# Refining a minibinder against a Flavobacterium SET domain methyltransferase

The target is a SET domain-containing protein-lysine N-methyltransferase from Flavobacterium.

Target sequence: MRSFFSYFKKFKSDKNIFFVTKPNNSIYVAISTIHGRGVFAQHPIKVGSIIEECPIIKMKLQEMTVRKHMLLNYYAFMIDEQSEYTGIALGYGSLYNHSDNCNAIYYFNKDKELMIFEAVQPIAKDEEITINYLGPESAGQSIESWFNKPEL

Starting binder, the initial baseline: MRVRRYRVDMPLGVRLNIVRIDDTIVVRILSPSRRTGRYTGVPLVVEPDPDGARIAAASLLARAQPDAAQRIAELAVEVVRRD

Computed backbone of the complex, before any changes:
Amino acid sequence: MRSFFSYFKKFKSDKNIFFVTKPNNSIYVAISTIHGRGVFAQHPIKVGSIIEECPIIKMKLQEMTVRKHMLLNYYAFMIDEQSEYTGIALGYGSLYNHSDNCNAIYYFNKDKELMIFEAVQPIAKDEEITINYLGPESAGQSIESWFNKPEL
Amino acid sequence: MRVRRYRVDMPLGVRLNIVRIDDTIVVRILSPSRRTGRYTGVPLVVEPDPDGARIAAASLLARAQPDAAQRIAELAVEVVRRD
Repeated sequence: MRSFFSYFKKFKSDKNIFFVTKPNNSIYVAISTIHGRGVFAQHPIKVGSIIEECPIIKMKLQEMTVRKHMLLNYYAFMIDEQSEYTGIALGYGSLYNHSDNCNAIYYFNKDKELMIFEAVQPIAKDEEITINYLGPESAGQSIESWFNKPEL
Repeated sequence: MRVRRYRVDMPLGVRLNIVRIDDTIVVRILSPSRRTGRYTGVPLVVEPDPDGARIAAASLLARAQPDAAQRIAELAVEVVRRD
């Protein structure tokens, strides 16, 4: 007789139907000539197009440094100016390789906790999509110039 | 656990945020984006050696630009040791 709990009423409508994420028809993962796996354009991508919006798993920076050889330390992004947190990008977000002549930028939307990847060059079909690990405005910069003084 | 923070201003609006957590140093290169006005990048994890700096293996920046990463790491250790 007491088989009708309020818990049981919570399942009248199956709201746990999985939303099928659409395949990202714009990108794919393959072996890279740069390093390991990389992210590639499935079709030509125009300048200014959003390539991917990646949810971030956010962690305190201390959690990452307690295990200084943990693999996740190598794929994290910076997500705040105060350096209190770091984050792992889901989707393909942690698979984009570096190029000094990168064709994409990345930036964090902190309100939605998304890492956003956006094309800044035309990207041809099957071309590797690359970012600059030093930051979105560091393409073509020489770090050497940060340390060297002018000629005597 | 003790956390100390240092900032180094670099050319072109670049900032190094250096965070010491016990005996580990995390260097964060903060480059402003004119498109978004936000800062992002990848960290370097650095451990001081008696005579320099050792970058934790497989940091993404160290694989992509090893000489630059090493120079940033050495600067970060120097900043921490002067404190």

All structures and binding outcomes here are computed predictions, not measurements.

## The binder's helices and strands

The first step, binder Leu61 to Phe with Arg71 to Lys, appears inconsequential for predicted binding. In the first helix, Phe rests against target Leu134 as Leu does. In the second, Lys still meets target Phe147 but gives up the salt bridge to target Glu144, suggesting that this charge pair is dispensable. The baseline changes only when a step improves on it, so neither replacement is kept.

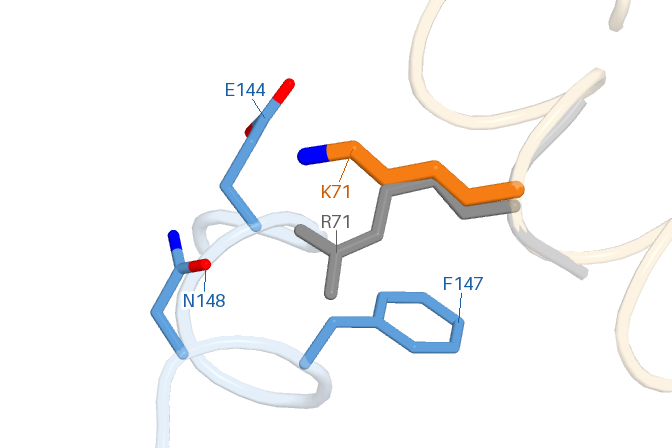
Binder Arg71 (gray) to Lys (orange), with target Glu144, Phe147 and Asn148 in blue. Each close-up shows one of several predicted models, with close polar atoms joined by dashes; only those that persist from model to model count as bonds in the text.

If Thr40 to Asn is introduced into the binder, binding is expected to stay about the same. On the fourth strand, Thr hydrogen-bonds to the backbone of target Met78 and touches target Tyr106 and Pro136. With Asn, these give way to a hydrogen bond from the binder's backbone to target Tyr106, perhaps an even trade.

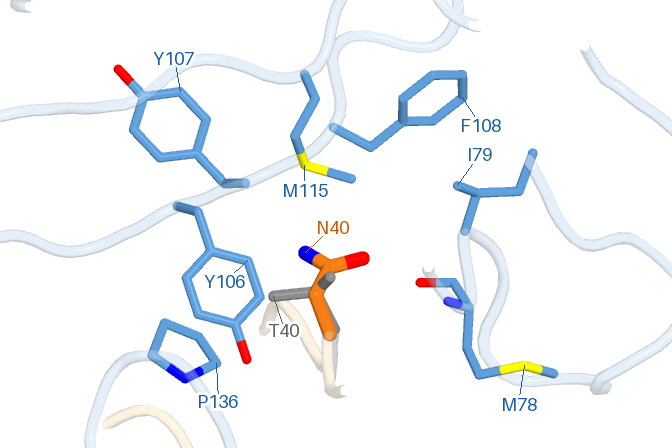
Binder Thr40 to Asn, with target Met78, Tyr106 and Pro136.

With Tyr39 to Lys and Gly41 to Val, the binder's predicted grip loosens. In the baseline's fourth strand, Tyr39 leans on target Glu81 and Gly41 pairs backbone to backbone with target Met78. The variant cannot be placed reliably. A branched side chain may crowd that pairing, though losing the aromatic ring could also matter.

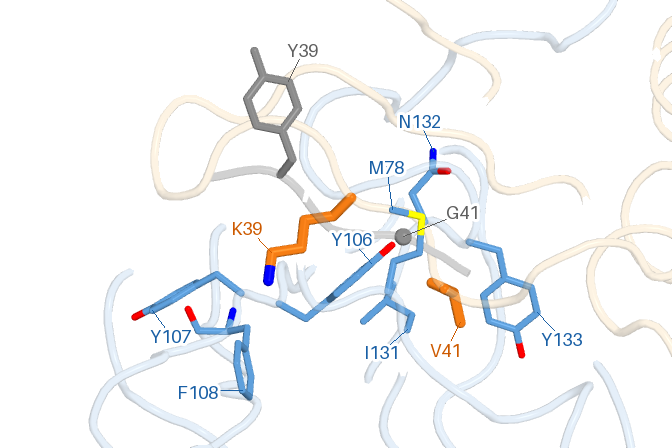
Binder Gly41 to Val and Tyr39 to Lys, with target Met78, Tyr106 and Tyr133.

For binder Pro11 to Tyr with Thr24 to Gln, predicted binding goes down sharply. Pro11, on the first strand, sits against target Trp146, while Thr24, on the third, meets target Thr65. Both new side chains are larger and may fit poorly, but without a trustworthy model of the complex neither can be singled out.

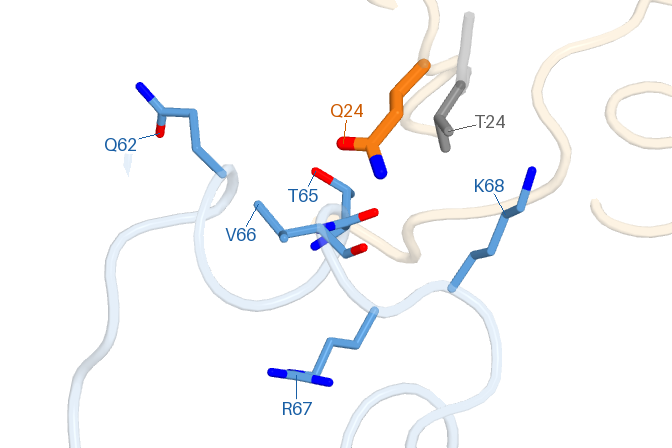
Binder Thr24 to Gln, laid onto the earlier design's pose, with target Gln62, Thr65 and Lys68.

Binder Leu12 to Gly with Asp67 to Glu appears to make no difference to predicted binding. Leu12, in a loop, only grazes target Gln141, so Gly has little to lose. In the second helix, Asp67 has no lasting partner, and the longer Glu approaches the like charge of target Glu144.

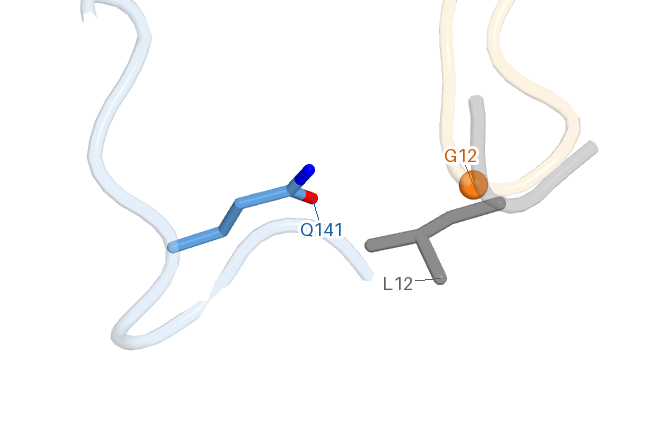
Binder Leu12 to Gly, with target Gln141.

## Around target Met78, Glu118 and Phe147

If Arg28 to Glu is introduced into the binder, binding is predicted to improve. On the third strand, Arg touches target Met78 and hydrogen-bonds to the backbone of target Asp80 and Tyr85. Glu instead nestles among target Leu61, Met78 and Ser83, hydrogen-bonding to the serine. The shorter side chain may fit more easily, despite the nearby negative charge of target Asp80. This variant becomes the baseline.

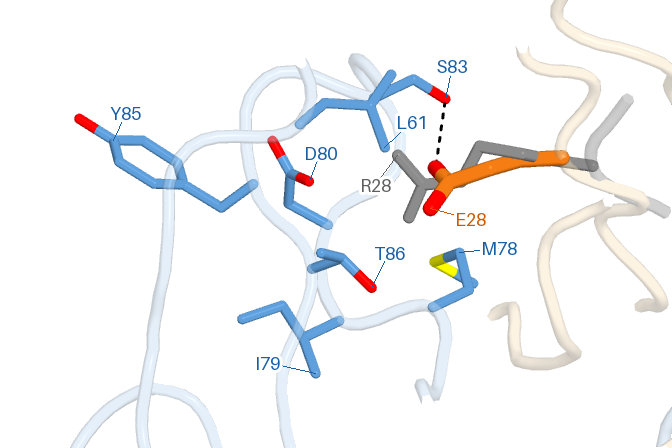
Binder Arg28 to Glu, with target Leu61, Met78, Asp80 and Ser83.

The modelled grip of the binder's Arg35 to Lys variant neither tightens nor loosens. This loop residue shifts its packing toward target Tyr107 and away from target Ile105, while keeping its salt bridge to target Glu118. Either positive side chain seems to serve.

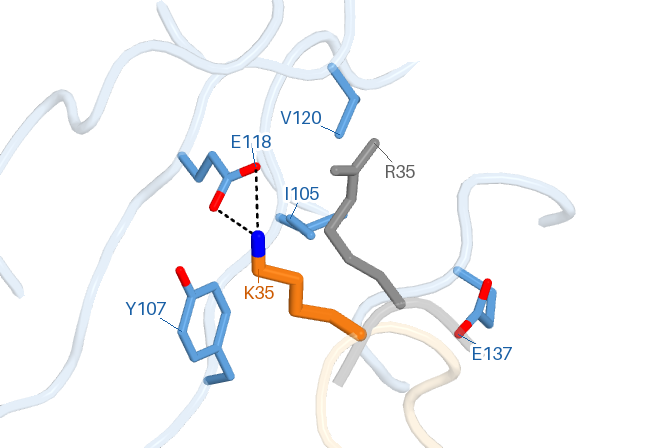
Binder Arg35 to Lys, with target Ile105, Tyr107 and Glu118.

With binder Leu75 to Arg, predicted binding stays put. Leu, in the second helix, lies against target Phe147, which Arg only brushes. A new salt bridge between binder Arg34 and target Glu137 may compensate, or the lost packing may count for little.

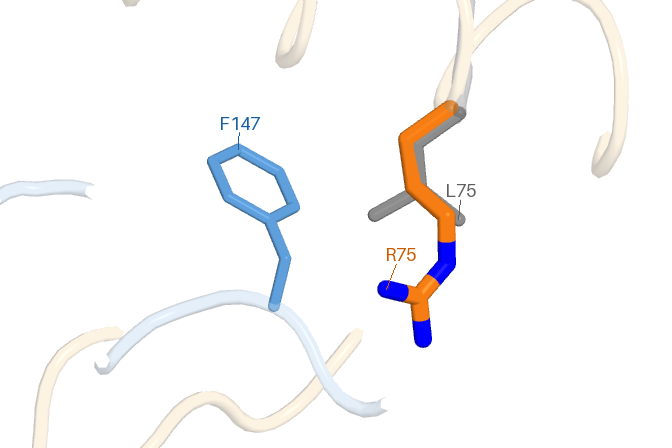
Binder Leu75 to Arg, with target Phe147.

## Around target Tyr74 through Phe77 and His98

Binder Leu60 to Arg with Gln65 to Arg appears highly beneficial to predicted binding. In the first helix, Arg60 retains leucine's contacts with target Tyr74, Tyr75 and Tyr133, adds target Phe77, and hydrogen-bonds to the backbone of target Tyr74, Tyr75 and Ala76. Arginine plausibly suits this site because its long stem can lie along aromatic rings while its tip donates hydrogen bonds to carbonyl oxygens.

In the following loop, binder Arg65 exchanges glutamine's hydrogen bonds to target His98 and Asp100 for a salt bridge to that aspartate, and rests on target His98 and Leu134. The step does not separate the two contributions, and both replacements enter the baseline.

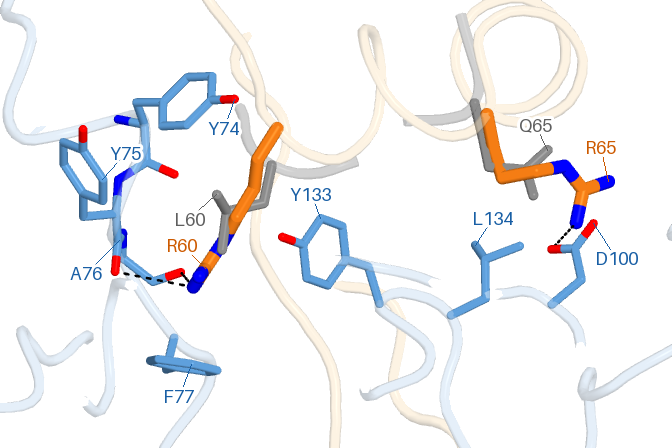
Binder Leu60 to Arg and Gln65 to Arg, with target Tyr74, Tyr75, Phe77, Asp100 and Tyr133.

If Leu30 to Arg and Pro43 to Ser are introduced into the binder, predicted binding stays about the same. On the third strand, Arg30 adds a salt bridge to an existing contact with target Glu81. On the fourth, Ser43 has the backbone NH that proline lacks and pairs with target Ala76, but sheds packing against target Ala76 and Phe77. Binder Arg60 also loses its bond to that alanine, so gains and losses may cancel.

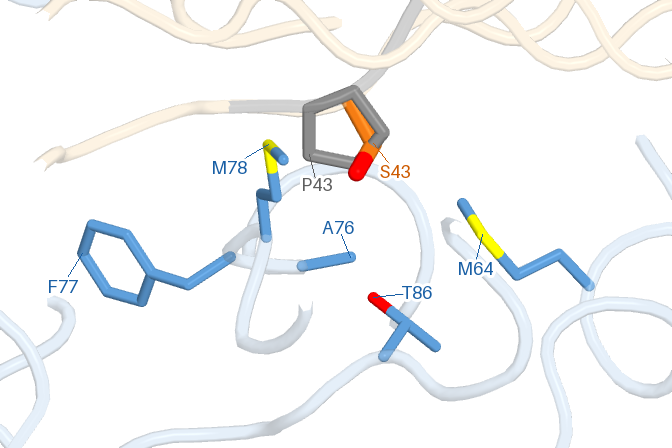
Binder Pro43 to Ser, with target Met64, Ala76 and Phe77.

## The binder's sheet and loops

With Leu12 to Gly and Arg38 to Glu, the binder's predicted grip tightens. Gly12 again gives up a faint contact with target Gln141. On the fourth strand, Arg38 hardly reaches target Phe108, whereas Glu settles against target Phe108 and Lys110. An acid probably suits that lysine better than another positive charge does. The earlier neutral step containing Gly12 points toward Glu38, although neither is tested alone. Both join the baseline.

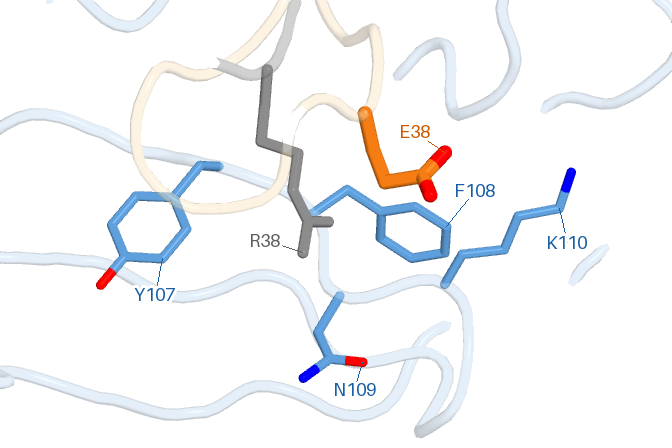
Binder Arg38 to Glu, with target Phe108 and Lys110.

For binder Tyr39 to Trp, computed binding holds level. Trp keeps the fourth strand's contact with target Glu81 and adds a hydrogen bond to it. Either ring seems adequate, and the extra bond may merely replace one made with water.

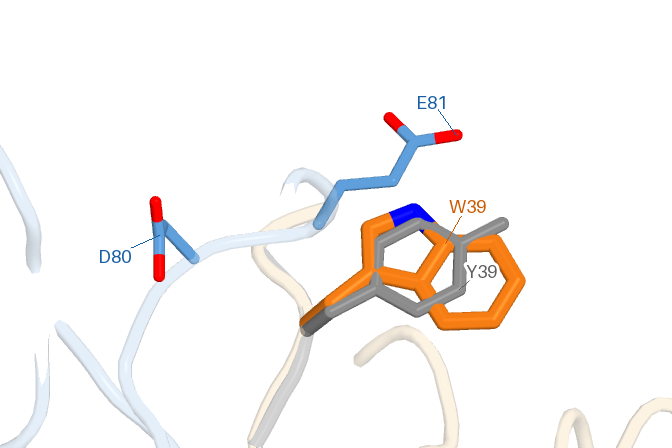
Binder Tyr39 to Trp, with target Asp80 and Glu81.

Binder Arg15 to Gly with Arg65 to Tyr appears detrimental to predicted binding. Gly15 removes packing and a salt bridge between the second strand and target Glu81. Tyr65 hydrogen-bonds to target His98 and Asp100 and reaches target Ile143, but cannot form a salt bridge. Losing positive charge opposite these acids may explain the decline, as may a flexible glycine within a strand.

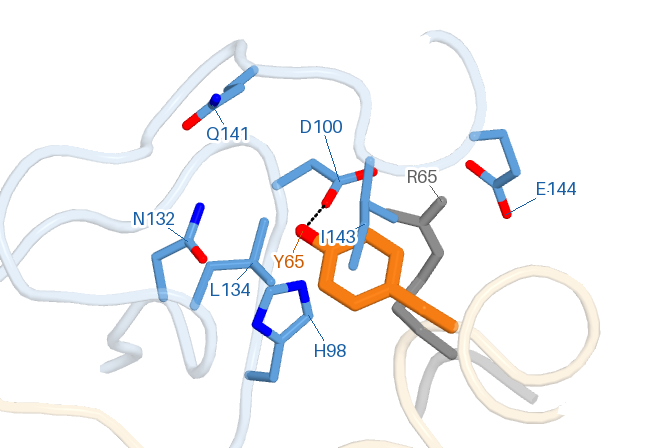
Binder Arg65 to Tyr, with target His98, Asp100 and Ile143.

If Ala57 to Ser is introduced into the binder, little change in binding is expected. This loop residue skims target Lys68 and His69 in either form, and Ser also skims target Asn73. Its hydroxyl apparently finds no firm partner.

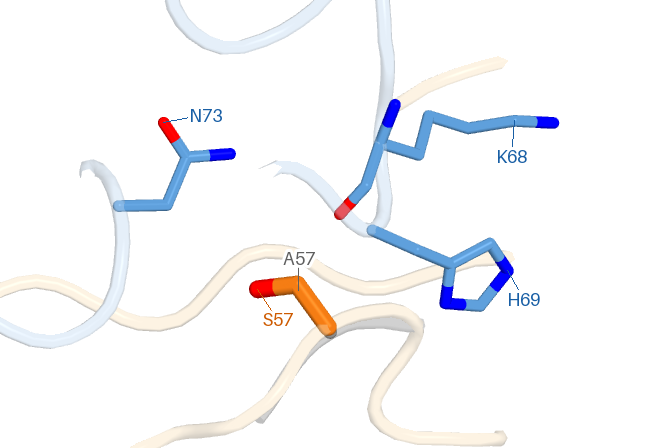
Binder Ala57 to Ser, with target Lys68, His69 and Asn73.

The predicted grip of the binder's Glu28 to Gly variant tightens. Gly loses the hydrogen bond to target Ser83 and scarcely meets target Met78, so its own contacts do not explain the gain. Elsewhere, binder Asn17 now touches target Ser83, and binder Tyr39 pairs backbone to backbone with target Asp80. The progression from Arg through Glu to Gly suggests that less bulk lets the sheet settle against the target. Gly28 enters the baseline.

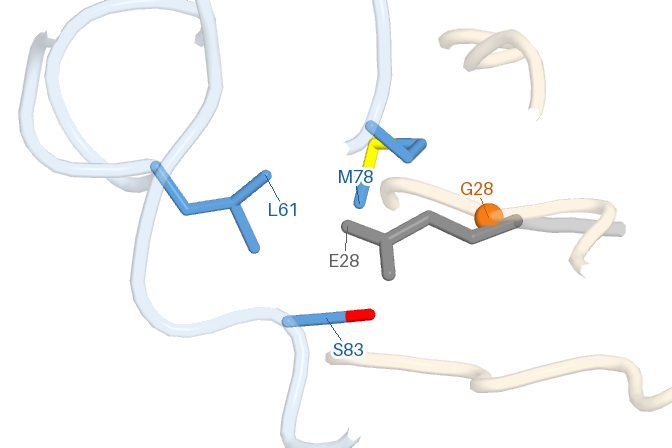
Binder Glu28 to Gly, with target Leu61, Met78 and Ser83.

## Around target Leu134, His69 and Met78

With binder Arg65 to Met, predicted binding stays put. Met preserves the loop's packing against target His98 and Leu134 without the salt bridge to target Asp100. A long, flexible side chain may therefore be enough here, with or without charge.

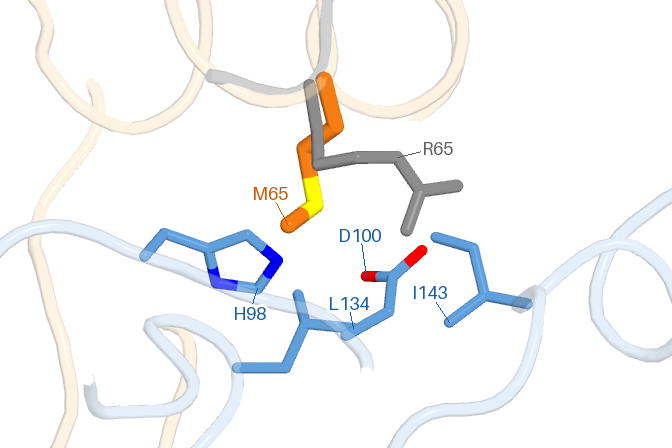
Binder Arg65 to Met, with target His98, Asp100 and Leu134.

Binder Ile29 to Tyr appears inconsequential for modelled binding. From the third strand, both residues touch target Leu134, and the larger ring also reaches target Ile143 and Trp146. Binder Val14 loses its hold on that tryptophan, however, so the packing may simply be redistributed.

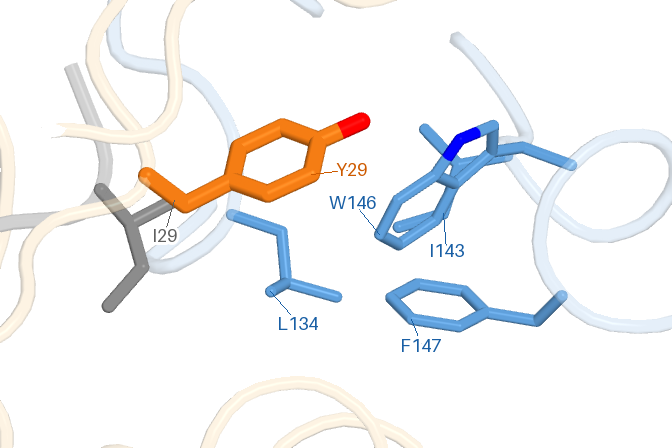
Binder Ile29 to Tyr, with target Leu134, Ile143 and Trp146.

If Ala57 to Leu is introduced into the binder, binding is predicted to remain much the same. Like Ala, Leu only grazes target His69, and it adds a faint contact with target Tyr74. As with Ser, this loop position seems too peripheral to matter much.

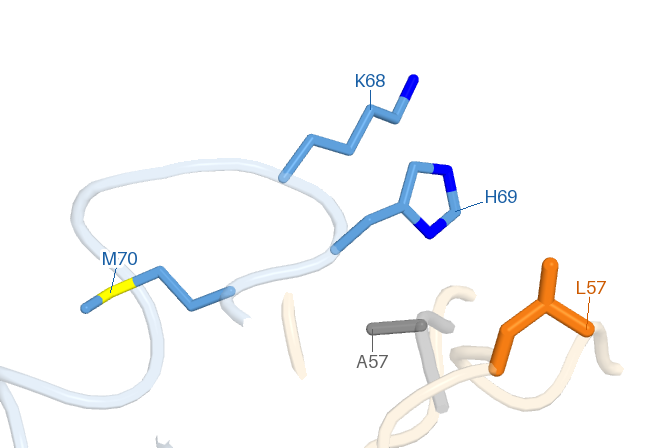
Binder Ala57 to Leu, with target Lys68, His69 and Met70.

With Gly41 to Tyr and Ile72 to Asn, the binder's predicted grip loosens greatly. In the baseline, Gly41 pairs with the backbone of target Met78, and Ile72, in the second helix, lies against target Trp146. No dependable arrangement emerges for the variant. A bulky ring could obstruct the strand pairing, and polar Asn could spoil the hydrophobic contact, so either or both may be responsible.

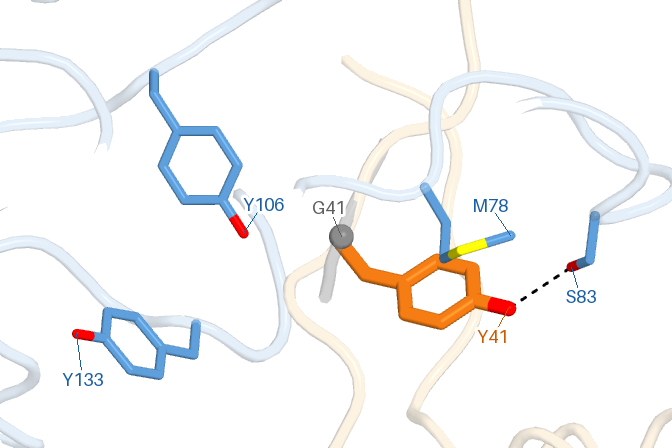
Binder Gly41 to Tyr, with target Met78, Tyr106 and Tyr133.

## The whole interface

The best design carries Leu12 to Gly, Arg28 to Gly, Arg38 to Glu, Leu60 to Arg and Gln65 to Arg. It is predicted to bind far better than the starting binder, and its interface is modelled with confidence.

Final binder: MRVRRYRVDMPGGVRLNIVRIDDTIVVGILSPSRRTGEYTGVPLVVEPDPDGARIAAASRLARARPDAAQRIAELAVEVVRRD

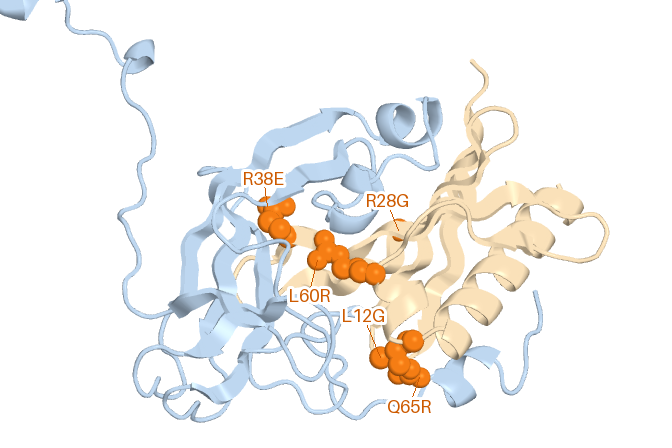
The final complex, with the target pale blue, the binder pale orange and side chains that differ from the start as orange spheres.

The predictions favor a binder whose fourth strand pairs with the target's backbone, through binder Gly41 at target Met78 and binder Tyr39 at target Asp80. They prefer minimal bulk at binder position 28 and, probably, an acid at position 38 facing target Lys110. They also favor binder Arg60, among the target's aromatic rings and backbone carbonyls, together with a long side chain, Arg or Met, at position 65 against target His98 and Leu134. Nonpolar binder residues, including Pro11 and Ile72, cover target Trp146 and seem worth preserving.

Binder positions 35, 40, 57 and 75 tolerate the replacements tried, as do positions 29 and 39 when given a larger aromatic side chain, so an added contact does not by itself predict tighter binding. The main thing to avoid is a side chain at binder position 41, present in two variants that lose a reliable fit. Lys39, Asn72, Tyr11 with Gln24, and Gly15 with Tyr65 also call for caution in the binder, although all these warnings rest on paired replacements.